The target was a Cu-Zn superoxide dismutase from an unclassified Elusimicrobiota bacterium. The site lay mainly across neighboring β-strands, and the binder was a nanobody, numbered sequentially along its chain.

Target: MKNTFRAGAGVLLSAALAFAGTKTDVGAARIAGTAKDSSLSGTARFEEVKGGLKLTLALSGAPSGTHALHIHEFGDCSDSGNAAGGHYNPDGAPHGNALKDGKRAHPGDLGNVTITDGKLAFEAVLPRVSLNSGRRPVAGRTIVLHEKADDFGQPVGNAGARVACGVIAVVGKKNPERK

Starting nanobody: QVQLVESGGGLVQAGGSLRLSCAASGNIADFYKVGWYRQTPGSQRELVATIIGATSTNAGNTNYVDSVKGRFTISGDNAKNTVYLQMSSLKPEDTAVYYCNLRPLWGDIVRNDEYWGQGTQVTVSS

Folding the sequences together gives this model.
């Protein structure tokens, strides 16, 4: 009399391991000149780091001088880069320099770079953007070099024609065993 | 293969200046990052400064550890395949063996090519 078989279904608790804050995807853009006979070529690499998204950029065959560098909204370099659309601006910010001005600038406004002897090597940590997660992912967008310097005026910095373009793609994962 | 040779170390009084050189030879990539590191006995190598690329005209291409900002300047000379560390306002705590390190920026994602020099001693007397 009394008490009751335990109907203890053995519930396996699946422990979902969340890697909060771990971002191992690597992005890249293959960069080409927009002119038909351009010799411009290069690569951008994107990696998540403390403080933002690290961009490492190398170009050859590029025009010497000071040039605006932007991330544009669409991942299409056709029509001499015009198919890339406007600056990447998911938050509706004014034009500026995202590396200095924080949220008072388009997240894709990377300021100016200086090209010497047709070559550029450039590295910066892009604040407030990520590769393919969070509020402001840049995967599937474009990185664009302009013919002129960004003058930081509204609405887009007066930088002129788009002379180089590359689509940003997720291309792999970090090698955790290497520096 | 890449070989790195540091030079320019020596003995200097506090407040003095030295210029270190890191000369690279061999199959040097078009795009690379060079770092100066220093080490005292019993410690790990400490990063001092980095420069990315053959020229350093872009604002983000040089970086310094806080303890040397405003006193040390890293620069490059593409024609000589040489990177310099100009050291000013030297302090006794800057005493160390200084090493240069070179890493190609591109290449096989599996290869992690990294090259070190033999080091040059810097001694700062009070």
């Amino acid at each position: 009399m009394k008490n009751t078989f335990r109907a203890g279904a053995g519930v396996l608790l699946s422990a979902a391991l969340a890697f909060a804050g771990t971002k191992t995807d690597v992005g890249a853009a293959r960069i080409a000149g927009t002119a038909k006979d351009s010799s411009l070529s290069g690569t951008a690499r994107f990696e998540e780091v403390k403080g933002g998204l690290k961009l490492t950029l190398a170009l050859s065959g590029a025009p010497s001088g000071t040039h605006a560098l932007h991330i544009h909204e669409f991942g299409d370099c056709s029509d001499s880069g015009n198919a890339a659309g406007g600056h990447y601006n998911p938050d509706g910010a004014p034009h500026g320099n995202a590396l200095k001005d924080g949220k008072r600038a388009h997240p894709g406004d990377l300021g100016n770079v200086t090209i010497t002897d047709g070559k550029l090597a450039f590295e910066a940590v892009l604040p407030r953007v990520s590769l393919n997660s969070g509020r402001r992912p840049v995967a599937g967008r474009t990185i664009v070099l302009h013919e002129k310097a960004d003058d930081f005026g509204q609405p887009v910095g007066n930088a002129g024609a788009r002379v180089a373009c590359g689509v940003i793609a997720v291309v792999g994962k970090k090698n955790p065993e290497r520096k | 293969q890449v070989q790195l040779v540091e030079s320019g170390g020596g003995l200097v009084q506090a407040g003095g200046s030295l210029r270190l050189s890191c000369a690279a030879s061999g199959n040097i990539a078009d795009f690379y990052k060079v770092g100066w590191y220093r080490q005292t006995p019993g410690s790990q190598r400490e990063l001092v400064a980095t420069i990315i690329g053959a020229t350093s005209t872009n604002a983000g291409n040089t970086n310094y550890v806080d303890s040397v900002k405003g006193r040390f300047t890293i620069s490059g000379d593409n024609a000589k395949n040489t990177v310099y560390l100009q050291m000013s306002s030297l302090k006794p705590e800057d005493t160390a063996v200084y090493y240069c390190n070179l890493r190609p920026l591109w290449g096989d994602i599996v290869r992690n090519d990294e090259y070190w020099g033999q080091g040059t001693q810097v001694t700062v007397s009070s």

All structures and binding outcomes here were computed, and none was checked by experiment. Each mutant was compared with the parent, the best design up to that point.

The first mutant changed F to I at position 31, R to L at 103 and W to F at 106, and was predicted to bind more weakly. In the parent, CDR1's F31 rested on target A58 and L59, CDR3's W106 covered target T43, A44 and R45, and R103 had no steady partner. The mutant could not be docked reliably, leaving the cause open.

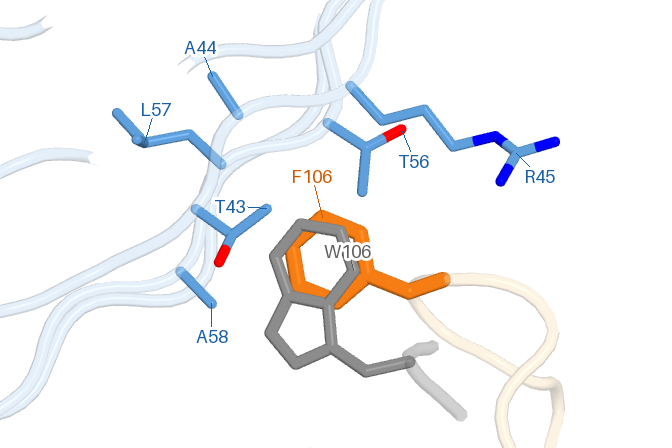
W (gray) to F (orange) at position 106, with target residues T43, R45 and T56 among those in blue. These views use one predicted model apiece and draw its polar contacts as dashes; the text goes by what most predictions agree on, which may be fewer bonds.

Changing D to E at position 30, T to N at 57 and L to Y at 105 also scored below the parent. Binder D30 had formed a salt bridge with target K119, L105 had lain against target T56, and T57 had no regular contact. The longer acid or bulkier ring may have fitted poorly, but the mutant's placement was uncertain.

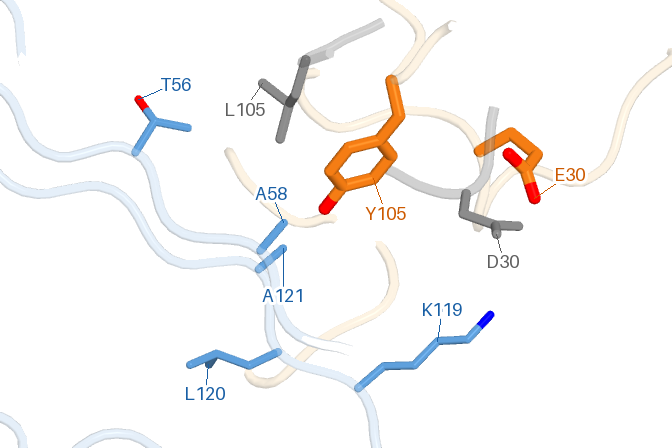
L to Y at 105 and D to E at 30, overlaid on the parent's pose near target T56 and K119.

A to L at position 29, in CDR1, was expected to give a weaker binder. The alanine had no steady target contact and the mutant had no dependable pose, so contacts did not explain the result.

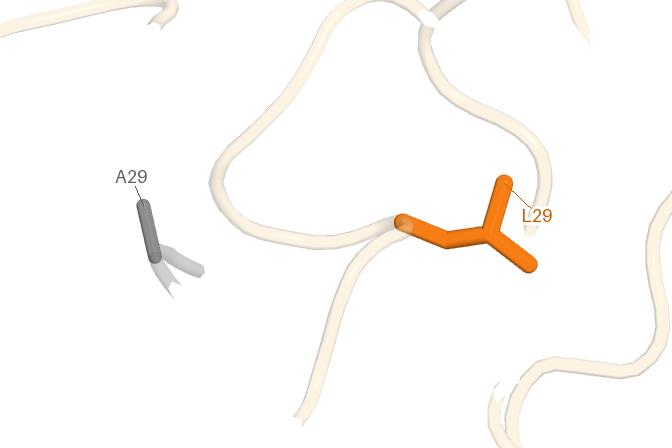
A to L at 29, overlaid on the parent's pose, with no target residue near enough to draw.

Three CDR3 mutations, R to S at position 103, L to I at 105 and V to I at 110, together scored below the parent. Only L105 had made substantial contact, with target T56, while V110 grazed target N175. No clear binding mode emerged to separate their effects.

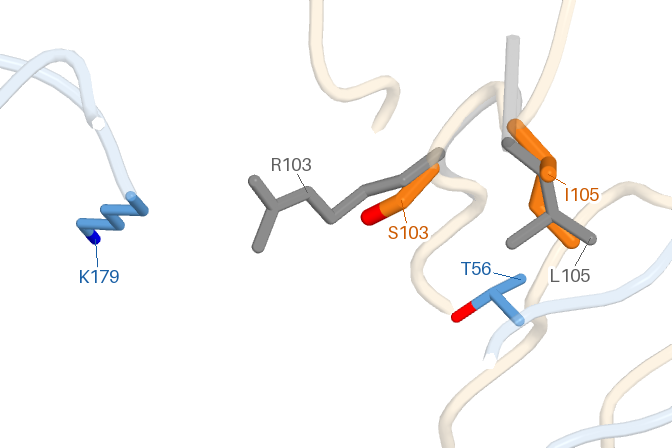
L to I at 105 and R to S at 103, overlaid on the parent's pose near target T56 and K179.

With F to Q at position 31, N to L at 58 and W to Q at 106, binding was predicted to weaken. Binder N58 had no steady partner, but the other mutations replaced two interface rings with polar amides. Lost nonpolar packing was a plausible cause, though the pose was unresolved.

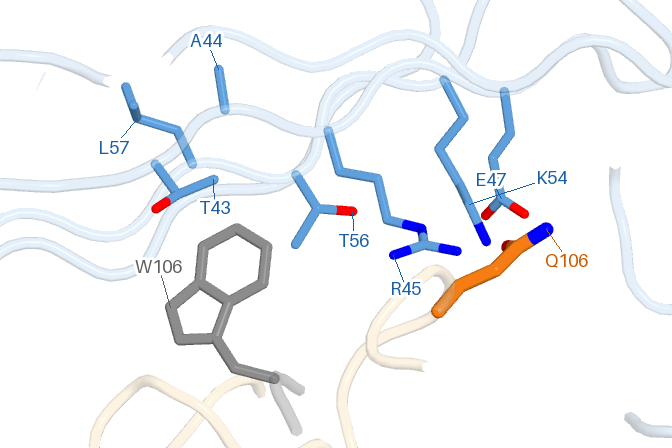
W to Q at 106, overlaid on the parent's pose near target T43, R45 and T56.

The mutant with F to I at position 31, I to V at 109 and R to L at 111 was expected to be a weaker binder and could not be placed with confidence. Binder I109 had only brushed target R45, and R111 had no stable contact, making the ring at 31 the likeliest loss.

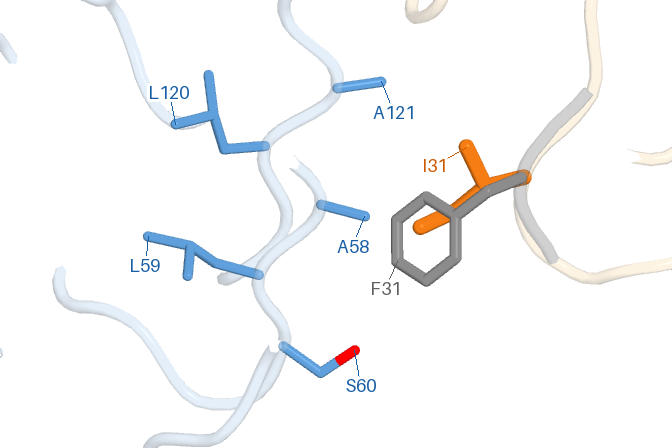
F to I at 31, overlaid on the parent's pose near target A58 and L59.

I to P at position 52, in CDR2, scored below the parent. The isoleucine had leaned on target E123. Proline removes a backbone hydrogen-bond donor and may have distorted the loop's base, although no trustworthy pose was available to show this.

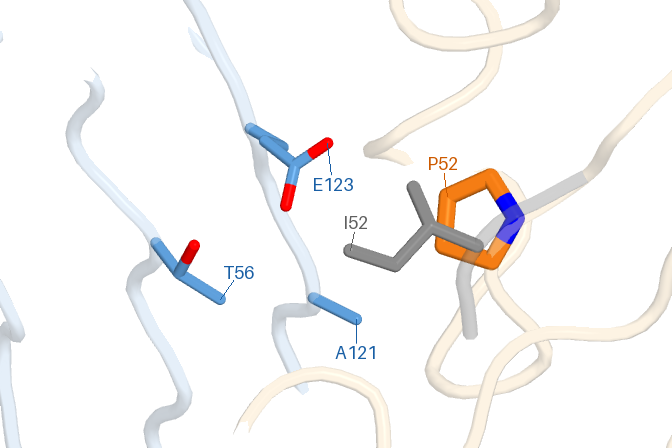
I to P at 52, overlaid on the parent's pose near target A121 and E123.

W to F at position 106, alone, was predicted to bind far more tightly and became the parent. The pose shifted: F106 kept target T43 and R45, left A44 and reached T56, L57 and A58. Binder I109 now pressed against target R45, and V110 made a backbone hydrogen bond to it. The smaller ring apparently settled better across the strands, suggesting that the first mutant's deficit involved its other mutations.

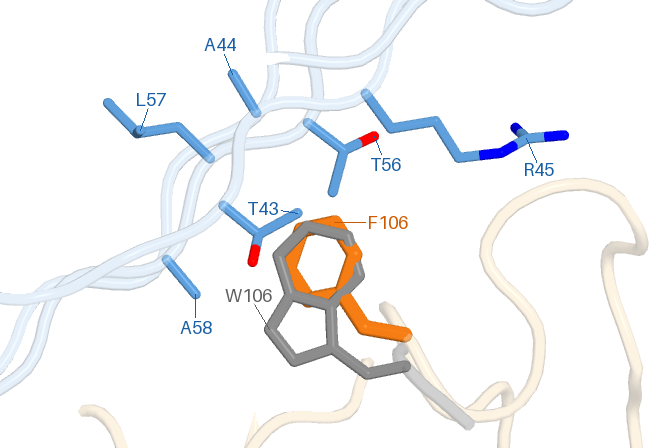
W to F at 106, beside target T43, R45, T56, L57 and A58.

Next came I to V at position 52, L to I at 105 and D to E at 108, a combination expected to be a stronger binder and carried forward. As the pose moved again, position 52 extended its contact from target A121 to F122 and E123, and 105 added A121 to T56. Position 108, previously unengaged, gained a backbone hydrogen bond to target R178. Binder A54 and T57 met target K119 and T116, respectively. These gains seemingly outweighed losing the backbone bonds from binder I109 and V110 to target R45, and bringing binder K33 near the like-charged target K54. No single mutation could be credited.

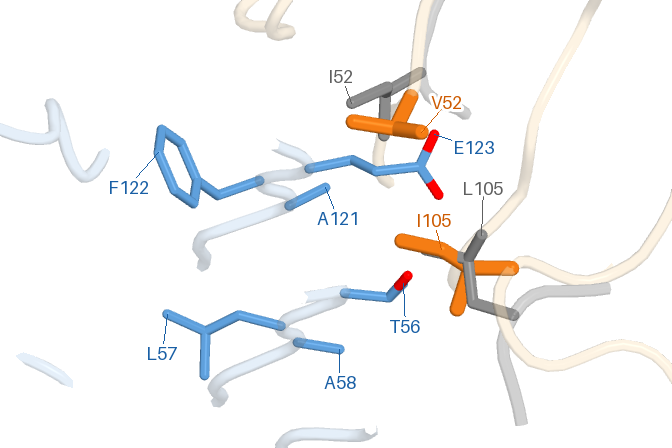
I to V at 52 and L to I at 105, beside target T56, A121, F122 and E123.

Changing K to T at position 33, A to E at 54 and I to L at 105 scored far below this parent, with no reliable pose. Threonine could not keep K33's salt bridge to target E123, a possible cause. However, the mutant also altered A54's contact with target K119 and I105's with target T56 and A121.

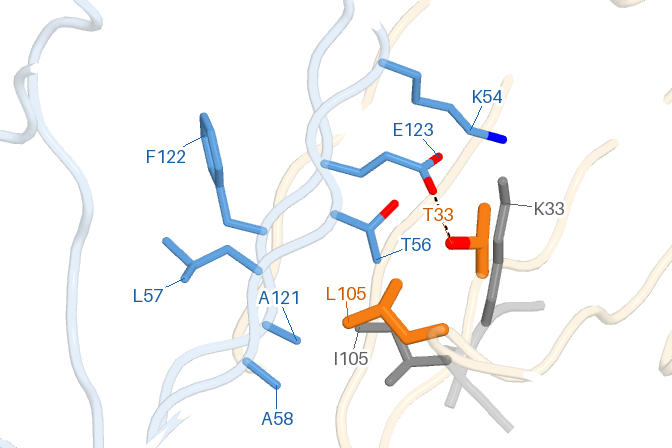
I to L at 105 and K to T at 33, near target K54, T56, A121 and E123.

T to S at position 55, V to G at 110 and E to D at 114 were together predicted to tighten binding, giving a new parent. Where T55 had grazed target K119, S55 hydrogen-bonded to it, perhaps because the unbranched serine oriented its hydroxyl more freely. Positions 110 and 114 had no steady contact before or after, but indirect contributions remained possible.

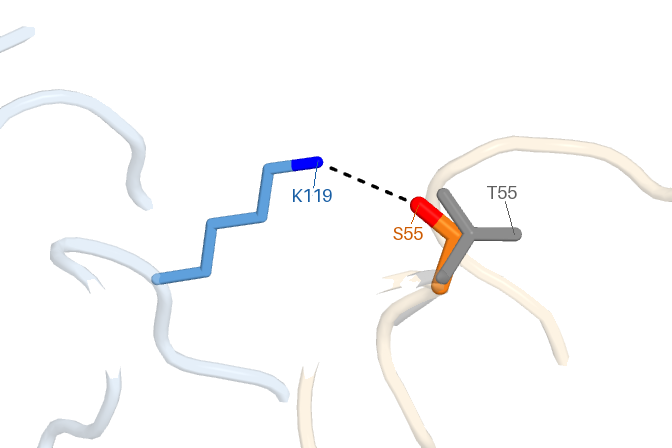
T to S at 55, beside target K119.

A much weaker binder was expected from V to F at position 52, G to E at 53 and I to P at 109. V52 had sat against target A121 through E123, while G53 and I109 lightly touched target A121 and R178, respectively. Added CDR2 bulk may have crowded the strand, or proline may have strained CDR3; the pose was too uncertain to tell.

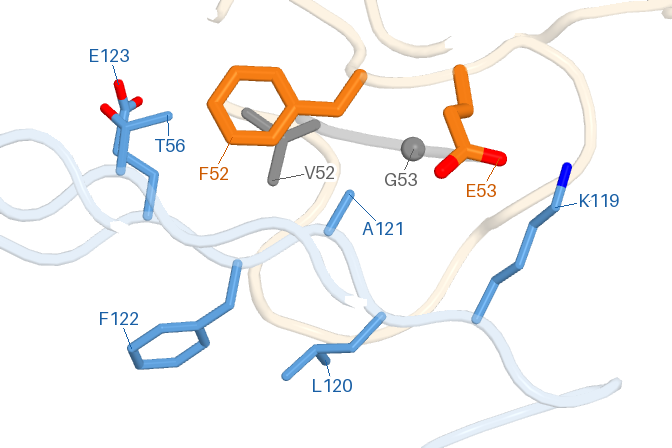
V to F at 52 and G to E at 53, near target A121, F122 and E123.

F to L at position 31 was predicted to bind far more weakly. The ring had spanned target A58, L59, K119 and L120, whereas leucine only skimmed A58, L120 and A121. Binder A54 and S55 also lost target K119, and T57 lost target T116. The broad, flat ring therefore seemed to help hold CDR2 against the target.

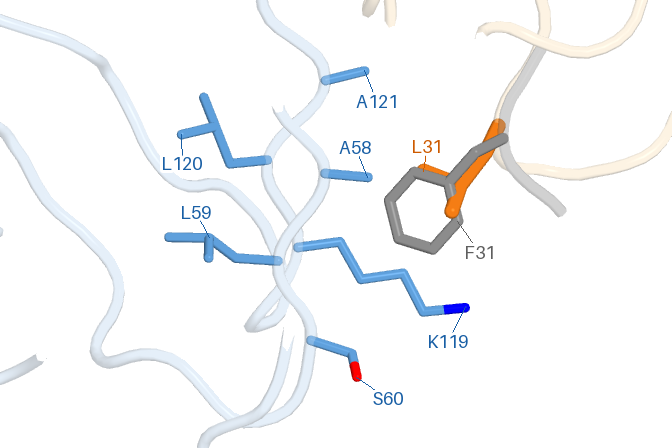
F to L at 31, beside target A58, L59, K119 and L120.

E to Q at position 108 scored level with the parent and was not kept. The glutamate had by now come near target E47, which glutamine only brushed. Removing this like-charge pairing made no evident difference, suggesting that it cost little.

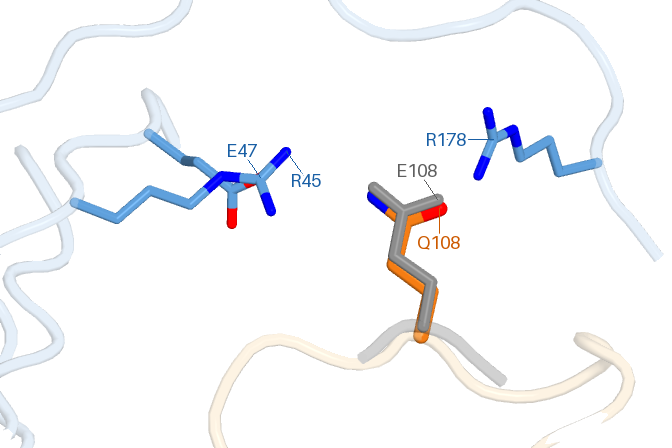
E to Q at 108, near target R45, E47 and R178.

Combining A to G at position 59, I to K at 105 and R to Y at 111 scored far below the parent and left the pose undefined. Binder A59 had scarcely reached target T116, and R111 had no steady partner. Putting a charge where I105 met target T56 and A121 was the most plausible penalty.

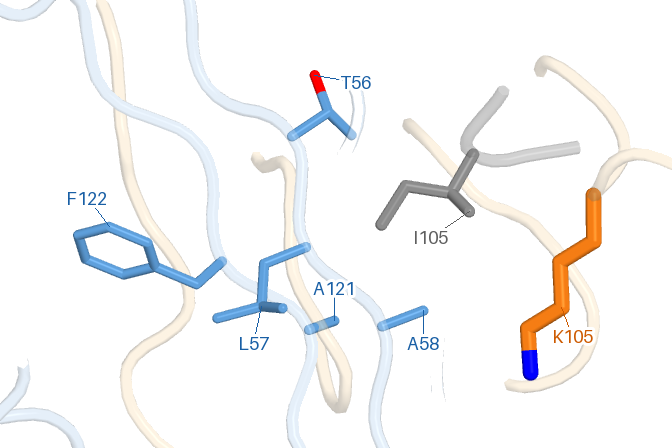
I to K at 105, overlaid on the parent's pose near target T56 and A121.

F to H at position 31, V to N at 52 and S to E at 56 were expected to make a far weaker binder. No credible pose was found. S56 had only skirted target D117 and K119, so suspicion fell on the polar replacements for F31 and V52, both previously nestled against the strands.

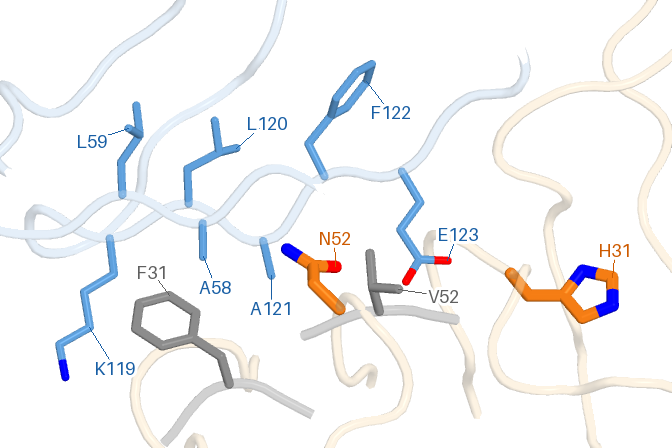
V to N at 52 and F to H at 31, near target A58, L59, A121 and E123.

The best design overall was the parent that introduced S55, carrying V52, S55, I105, F106, E108, G110 and D114. Its modelled interface was confident, and it was predicted to bind far more tightly than the starting nanobody.

Final nanobody: QVQLVESGGGLVQAGGSLRLSCAASGNIADFYKVGWYRQTPGSQRELVATIVGASSTNAGNTNYVDSVKGRFTISGDNAKNTVYLQMSSLKPEDTAVYYCNLRPIFGEIGRNDDYWGQGTQVTVSS

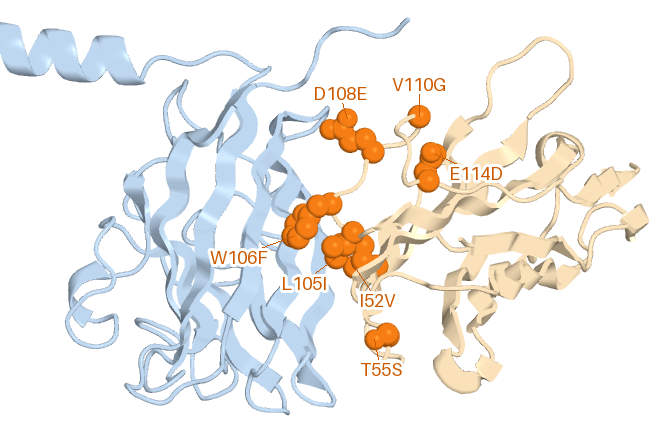
The final complex, with the target pale blue, the binder pale orange and side chains differing from the start as orange spheres.

For this target, the predictions favored two phenylalanines, the best-supported choices because each was examined by a single mutation. Binder F31 covered target A58, L59, K119 and L120, and binder F106 lay across target T43, R45, T56 and A58, with a backbone hydrogen bond to R45. With less certainty, they favored compact, branched nonpolar side chains at 52 and 105, around target A121. Polar contacts completed the interface: a small hydroxyl at 55 for target K119, a positive charge at 33 for target E123, and framework N61 bonded to that glutamate's backbone. Position 108 tolerated an acid or an amide.

The predictions argued against leucine at 31, tryptophan in place of F106, proline at 52 and leucine at 29. Mutants with polar side chains at 31, 52, 105 or 106, or extra bulk at 52 and 53, also scored below their parents, though always alongside other mutations.